A binder for this site on FliL, a flagellar protein from Methylomarinum, has two kinds of chemistry to satisfy. The target's strands expose aromatic and aliphatic side chains, while charged groups, mostly glutamates, lie among and around them. A partner must cover the nonpolar surface without stranding those charges away from water.

The target sequence, possibly a single domain of the protein, is: MLLLIIAGGVAVFFIKDKSVLKGDGSEALGQQAHADENAEATAQEFIYYELEQPLRVNFPKGSSANLIEIRVAFLVDHEEAEEALEKHEPMIINNLLMTISAAGADKLKLTEGKNELRAKILEETGKVMKKMTGKNAVKEIFFTAFVMQ

The starting binder, a helical miniprotein of 63 residues, is: MEESEEEKRRRRNKVAKRILLFALRNGDIDEPFLGRLPKDFLDDPEYKRFKKLAEAYLRRRAQ

Folding the sequences together gives this model.
């Protein structure tokens, strides 16, 4: 339960403009320098894009699972990166299918393996984005589905 | 062809909602994620309820 769960909800509390100090009336100075500490999440540039197709991989006979289905979303911080994800989705999907297949069913049943997969997906997608657009704009990845059968 | 700003907002909010719901179901919410939700998602009164649910979840986990 150590998911970085800190009372920091107050600190990452979106506080728009006033940099939204935790709360209320503390925004005397507005958002410039100090306020950004409470708004370091900087929500104004957070764009989430979910791949349109699920990633479905069948595992070889003898594996601990027959197939896996994963849905992935990405965080980017500007609109052109979102557009690039959409444009290059077929290439991204193909690379991720190979990544999932190489990880294997046994690892993906374990929490450690899922965390390794998250890191690998971020890395592989970042490489595609850098190759296709000149920079890696992908900040984070999220699962929106993860099913093994 | 051109997606309006409102259509983009709805699409992005829908994705943020899917991420949040998956995280709630799997016990995988963290504070940095809540700070990275789309700005208009958090400011919309209709979506304030989702934020309250996530904060309550984090509070229970922190105990």
């Amino acid at each position: 339960m150590l998911l970085l769960i800190i009372a920091g909800g107050v600190a990452v509390f979106f506080i728009k403009d006033k940099s939204v100090l935790k709360g209320d009336g503390s925004e005397a100075l507005g958002q410039q320098a100090h306020a950004d500490e409470n708004a370091e999440a900087t929500a104004q540039e957070f764009i989430y894009y979910e791949l349109e197709q699920p990633l479905r991989v069948n595992f070889p006979k003898g594996s601990s699972a027959n197939l896996i289905e994963i849905r992935v979303a990405f965080l980017v911080d500007h609109e052109e990166a979102e557009e690039a994800l959409e444009k290059h989705e077929p290439m991204i999907i193909n690379n991720l299918l190979m990544t999932i297949s190489a990880a294997g069913a046994d690892k993906l049943k374990l929490t450690e393996g899922k965390n390794e997969l998250r890191a690998k997906i971020l890395e592989e997608t970042g490489k595609v984005m850098k190759k296709m657009t000149g920079k890696n704009a992908v900040k984070e990845i999220f699962f929106t589905a993860f099913v093994m059968q | 062809m051109e997606e309006s700003e409102e259509e983009k907002r709805r699409r992005r909010n829908k994705v943020a909602k899917r991420i949040l719901l998956f995280a709630l179901r799997n016990g995988d919410i963290d504070e940095p994620f809540l700070g990275r939700l789309p700005k208009d998602f958090l400011d919309d009164p209709e979506y304030k309820r989702f934020k309250k649910l996530a904060e309550a979840y984090l509070r229970r986990r922190a105990q």

Every structure and every effect on binding described here comes from computation, and none from measurement. Each step makes one or more substitutions in the working design, the best binder so far, and is judged against it.

The first step is G27->P, at a binder loop glycine with no lasting hold on the target. The resulting complex is likely no tighter or looser than the starting one. Proline makes no steady contact either, although the binder docks differently. The loop seems to tolerate a stiffer backbone, but the substitution is not kept.

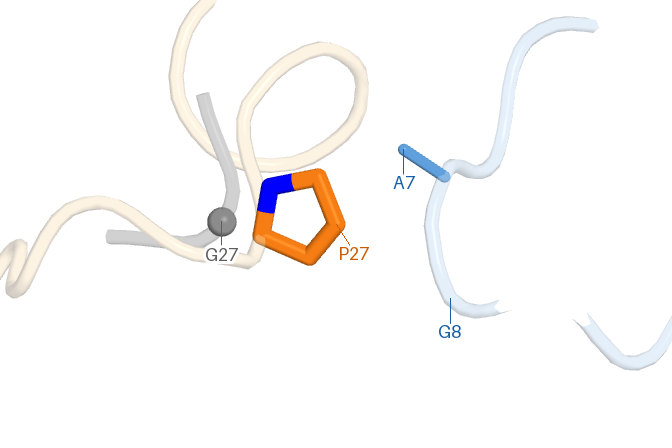
G27->P near target A7 and G8, with the old side chain in gray, the new one in orange and target residues in blue. Each close-up shows one of several predicted models, with close polar atoms joined by dashes; the text follows the consensus of the predictions, so the two can differ.

Next comes V15->I/R18->K/P32->K. On the binder's first helix, V15 rests against target Y48 and E50, while R18 pairs with target E50, touches T144 and sits near the like charge of R71. Binder P32, in the second helix, is off the interface. With these in the sequence, predicted affinity is higher, and this becomes the working design. In a new docking arrangement, I15 also reaches target Y49, and K18 keeps E50 and T144 without crowding R71; K32 has no regular partner. Fuller packing and less repulsion may both help, but no substitution can be credited alone.

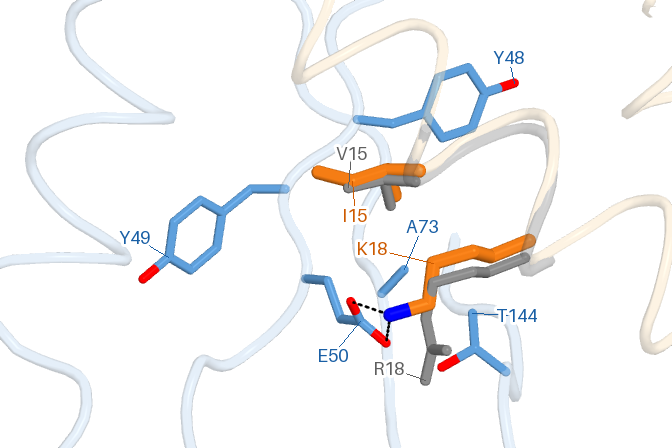
V15->I/R18->K beside target Y48, Y49, E50, A73 and T144.

In D28->W/D43->R/Y57->R, only the binder's loop residue D28 starts with a partner, forming a salt bridge to target R118. The predicted affinity marks a steep decline from the working design. W28 lies against target K114 and F143, the bridge is gone, and neither arginine engages the target. The new packing may be poor compensation for an ion pair, though the arginines could also disturb the binder's own helices.

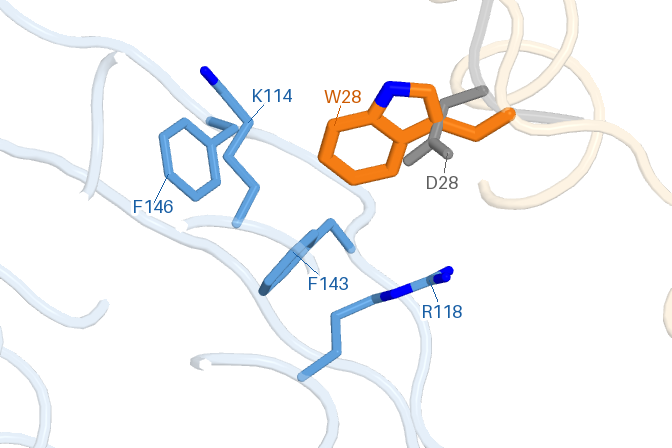
D28->W among target K114, R118, F143 and F146.

The following step is F22->Y/L37->Q/R59->I. Binder F22 spans the target strand from F143 to F146, loop residue L37 grazes target F46 and Y48, and R59 has no partner. What the trio does, in the prediction, is reduce binding. The binder moves somewhat, yet the new residues have the same contacts as the old. Added polarity near aromatic surface could be costly, but the contacts do not settle the cause.

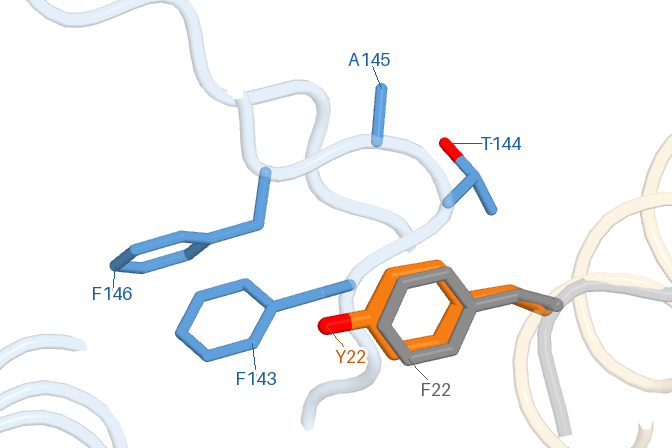
F22->Y along target F143, T144, A145 and F146.

D40->A removes a charge from the binder's third helix, at a position without a steady target contact. This complex is likely looser than the working design's. Alanine also stays off the target as the binder shifts, so the interface offers no direct explanation.

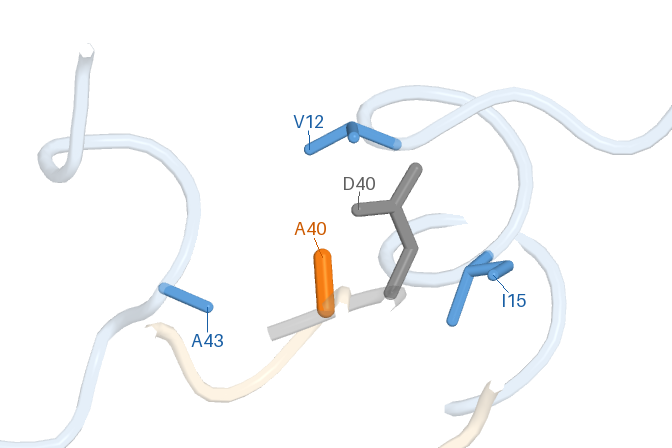
D40->A with target V12, I15 and A43.

D40->E instead lengthens the same unpartnered side chain and keeps its charge. With it in place, affinity is expected to be lower. Glutamate finds no partner, and binder P38 loses its contact with target Y48. Since both replacements fall short, aspartate's particular shape may help organize this part of the binder.

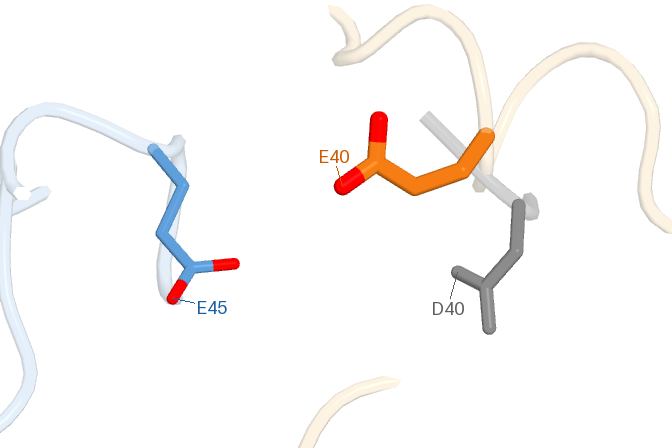
D40->E near target E45.

M1->S alters the binder's N-terminal residue, which holds nothing on the target. The affinity forecast is an improvement, and the substitution joins the working design. Serine makes no persistent contact either. The binder's placement shifts, but no contact at this position accounts for the gain.

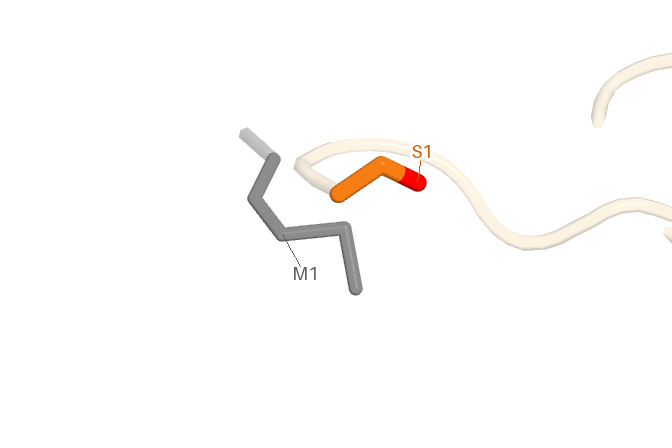
M1->S, with no target residue close enough to be drawn.

F22->L replaces the binder ring that covers target F143, T144, A145 and F146. Its modelled effect is to cut binding sharply. Leucine touches only T144, and the binder docks differently. Hydrophobicity alone appears insufficient here: a broad, flat ring can cover a stretch of strand that a smaller branched chain cannot.

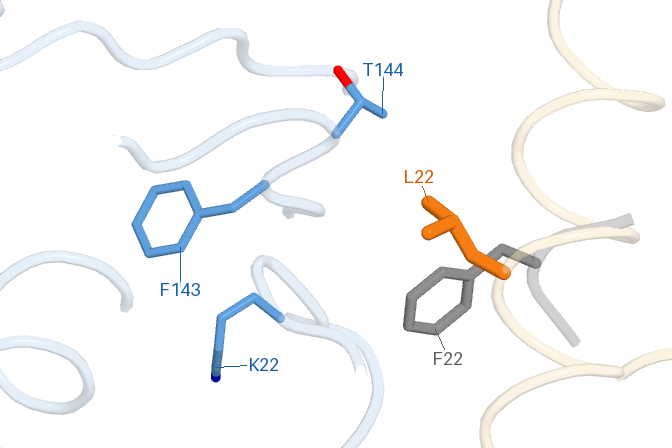
F22->L with target K22, F143 and T144.

Then comes R12->Y/I19->V/F50->H. In the working design, binder R12 lies against target F46 and Y48, I19 contacts target Y48 and F142, and F50 has no partner. The complex is likely far looser with these substitutions. Y12 gives up target F46, touching I47, Y48 and E82 and hydrogen bonding to the last. V19 retains only F142, and H50 stays off the target. Poorer coverage of the aromatic patch is a plausible cause, though the three effects are entangled.

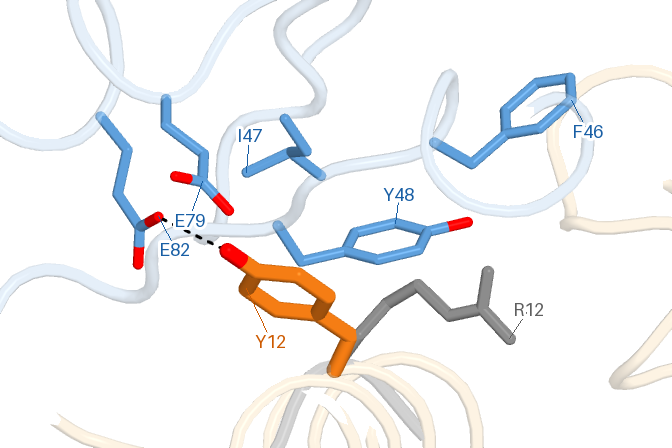
R12->Y among target F46, I47, Y48, E79 and E82.

I19->V/G35->D/R36->Q combines that valine with two substitutions in the second helix. Binder I19 contacts target Y48 and F142, and G35 brushes target F46. Binder R36 makes a backbone hydrogen bond with target Y48, lies against E140 and F142, and forms a salt bridge with E140. Once all three are replaced, computed affinity is much lower. V19 and D35 keep the old contacts, while Q36 keeps the hydrogen bond but trades E140 and F142 for F46 and L75. Binder R12 leaves the aromatic pair for target I47 and salt bridges with E79 and E82, which apparently cannot offset the losses.

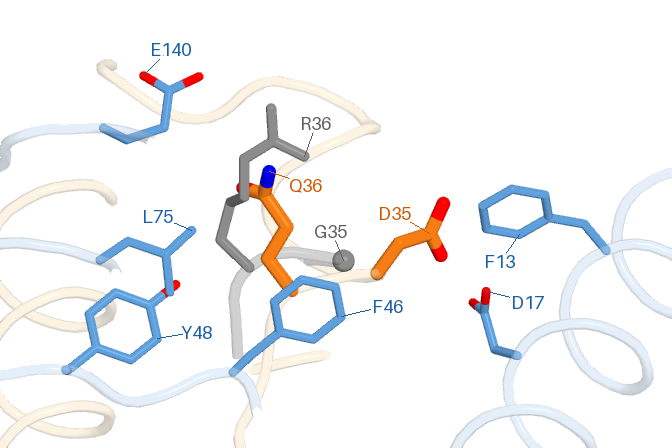
G35->D/R36->Q with target F46, Y48, L75 and E140.

A16->I/I19->H/R36->M changes three binder residues that all touch target Y48, with I19 and R36 also reaching F142 and R36 bridging to E140. The prediction is a large decline in affinity. In an altered docking, only I16 still meets Y48. H19 contacts target F142 and hydrogen bonds to the backbone of F143, and M36 lies on target F46, L75 and E140 with no salt bridge. Losing so much of the grip on Y48 may be the main cost.

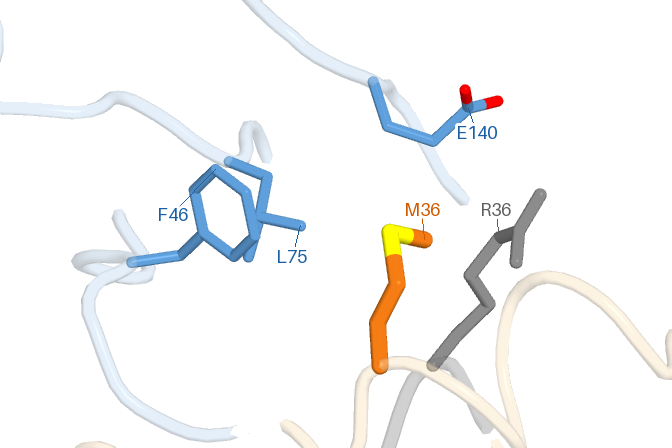
R36->M against target F46, L75 and E140.

R36->Q is now tried alone, replacing the arginine that engages target Y48, E140 and F142. In essence, it leaves predicted binding as it was, and the working design stands. Glutamine preserves the backbone hydrogen bond and the F142 contact, and hydrogen bonds to E140. Meanwhile binder K32 takes up a salt bridge with target E140, and binder I19 and F33 gain target A73 and F142, respectively. Arginine seems dispensable when its jobs are covered.

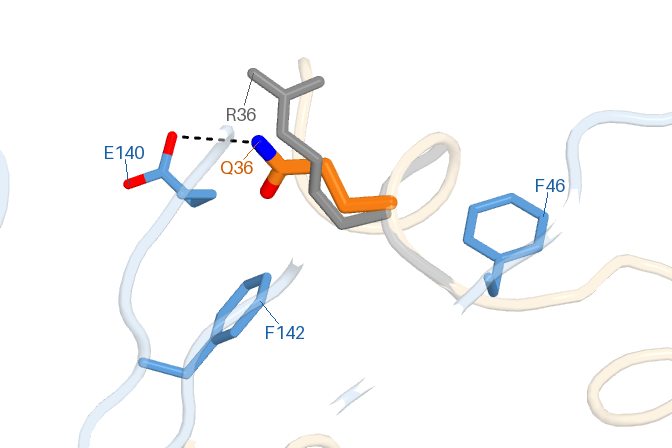
R36->Q with target F46, E140 and F142.

R12->Y by itself removes the binder arginine lying on target F46 and Y48. The complex is likely looser as a result. Tyrosine again contacts target I47, Y48 and E82, with a hydrogen bond to E82, while binder E5 comes near the like charge of target E79. The new bond probably fails to repay the loss of F46 and of a positive charge near these glutamates.

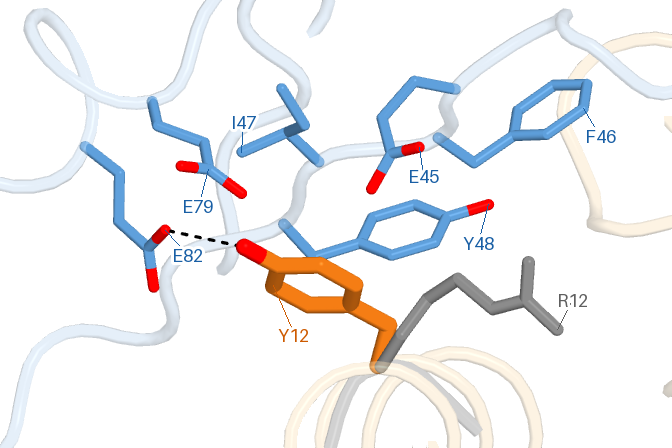
R12->Y with target F46, I47, Y48, E79 and E82.

A16->T enlarges a first-helix alanine that sits against target Y48. With threonine there, expected affinity is far lower. The larger residue only skims Y48, and binder R12 again moves from target F46 and Y48 to I47, E79 and E82. A polar, beta-branched side chain may fit badly in this close space, and it also favors a helix less than alanine does.

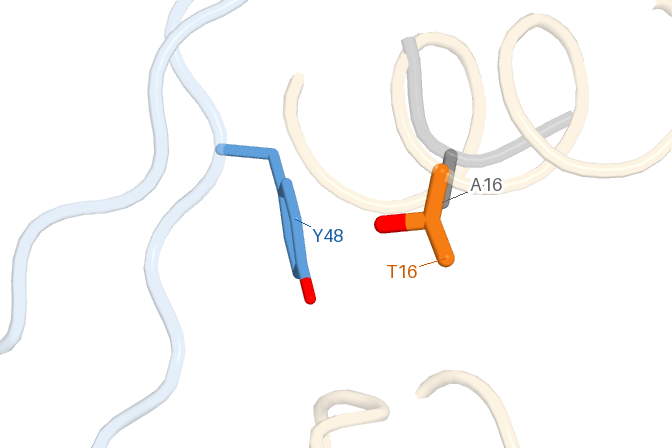
A16->T beside target Y48.

I19->V on its own trims one carbon from the binder residue touching target Y48 and F142. The computed affinity shows a decline from the working design. Valine keeps both partners, but the binder sits differently. Isoleucine probably fills the space better, which may explain part of the losses in the earlier combinations containing valine.

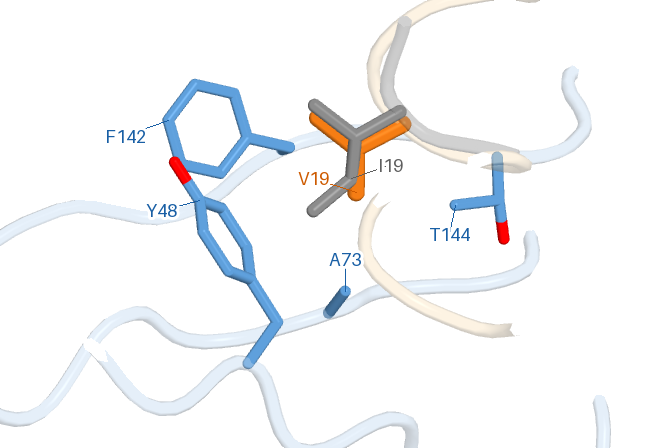
I19->V among target Y48, A73, F142 and T144.

R12->L puts a purely nonpolar chain where the binder's arginine meets target F46 and Y48. What this does is greatly reduce predicted binding. The docking changes, and leucine touches target I47 and Y48. Like tyrosine, it misses F46 and carries no charge, suggesting that arginine's reach, its cationic end, or both suit these rings.

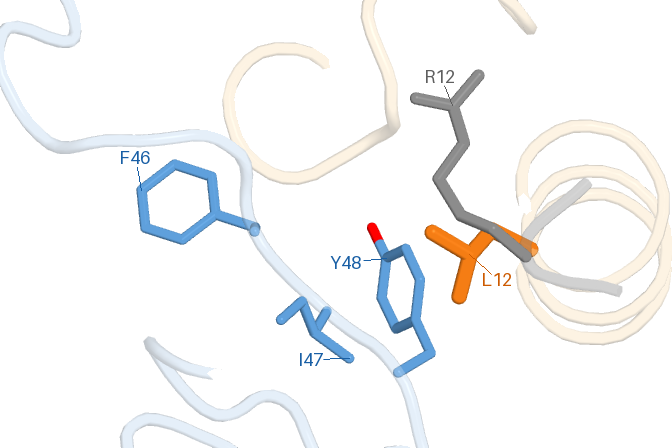
R12->L with target F46, I47 and Y48.

In R12->Y/E31->Q/R36->Q, binder R12 starts on target F46 and Y48, loop residue E31 has no partner, and R36 holds target Y48, E140 and F142. This complex is likely much looser than the working design's. Y12 repeats its earlier contacts, Q31 grazes target A7, and Q36 keeps its bond to Y48 but turns to F46 and L75. The loss exceeds that of R12->Y alone, perhaps because glutamine no longer serves E140.

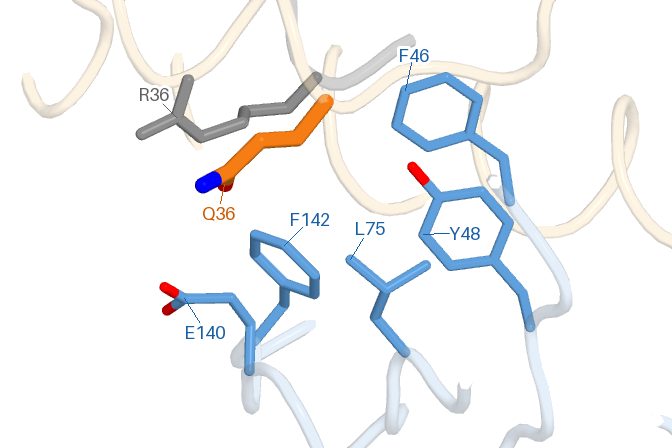
R36->Q with target F46, Y48, L75, E140 and F142.

L37->W adds bulk at a binder loop residue that only lightly meets target F46 and Y48. Once it is in the sequence, modelled affinity is much lower. Tryptophan does settle against Y48, but the binder docks differently. The large ring may displace neighbors that already fit around that tyrosine.

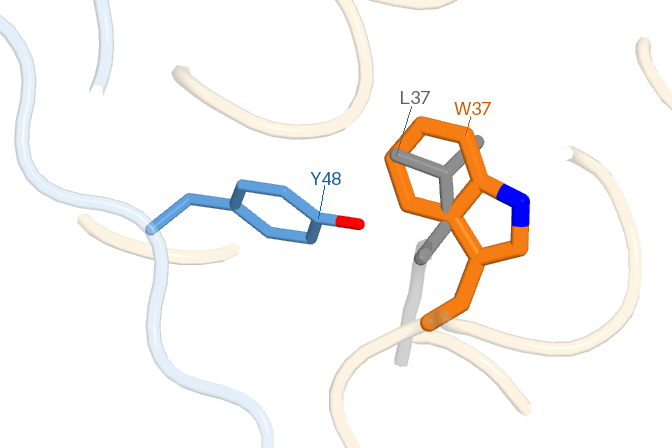
L37->W against target Y48.

I19->V/D28->E/R36->Q alters the binder's contacts with target Y48 and F142 at position 19, R118 at position 28, and Y48, E140 and F142 at position 36. The affinity prediction is a decline. V19 keeps its partners and E28 keeps the salt bridge, but Q36 exchanges E140 and F142 for F46 and L75, and binder R12 leaves the aromatic pair. Valine alone also brings a decline, so the glutamate need not be at fault.

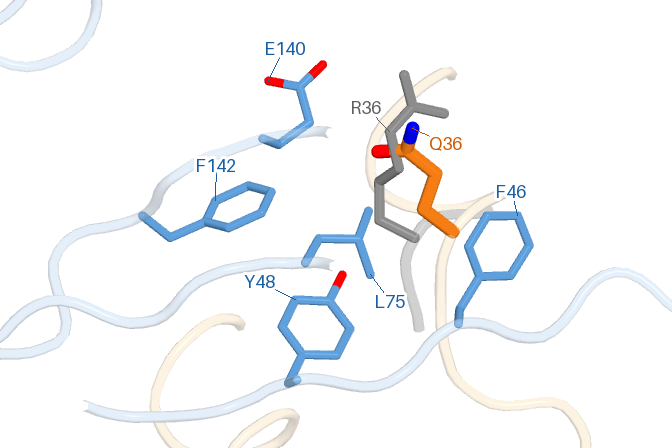
R36->Q among target F46, Y48, L75, E140 and F142.

The best design overall carries M1->S/V15->I/R18->K/P32->K. It is predicted to bind far better than the start, with a confidently modelled interface.

Its sequence is: SEESEEEKRRRRNKIAKKILLFALRNGDIDEKFLGRLPKDFLDDPEYKRFKKLAEAYLRRRAQ

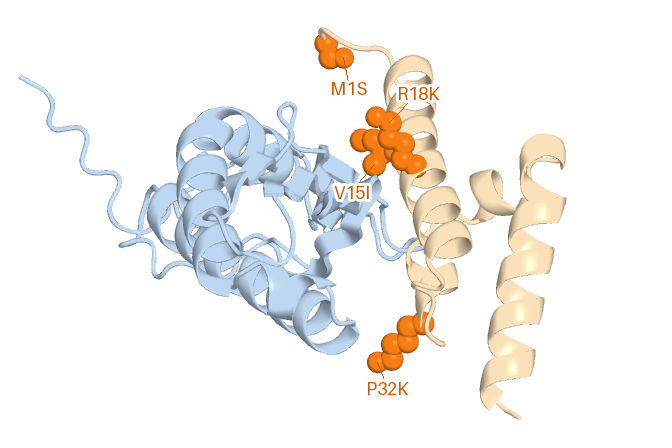
The final complex, with the target in pale blue, the binder in pale orange and side chains that differ from the start as orange spheres.

The predictions favor a binder that closely covers target F46, Y48, F142 and the strand from F143 to F146. On the binder, that means long, cationic arginine at 12, small alanine at 16, isoleucine at 19 and a broad phenylalanine ring at 22. Isoleucine at 15 and lysine at 18 are favored as part of a group of substitutions.

Around this core, the favored design matches charges: binder K8, R11, K18 and R36 pair with target E79, E82, E50 and E140, respectively, and an acid at binder 28 meets target R118. The pairs at 8 and 11 were never varied. Position 36 also hydrogen bonds to target Y48 and can be glutamine when E140 stays satisfied. The predictions argue against shrinking binder 19 or 22, putting tyrosine or leucine at 12, threonine at 16 or tryptophan at 37, and replacing D40 merely because it lies off the interface.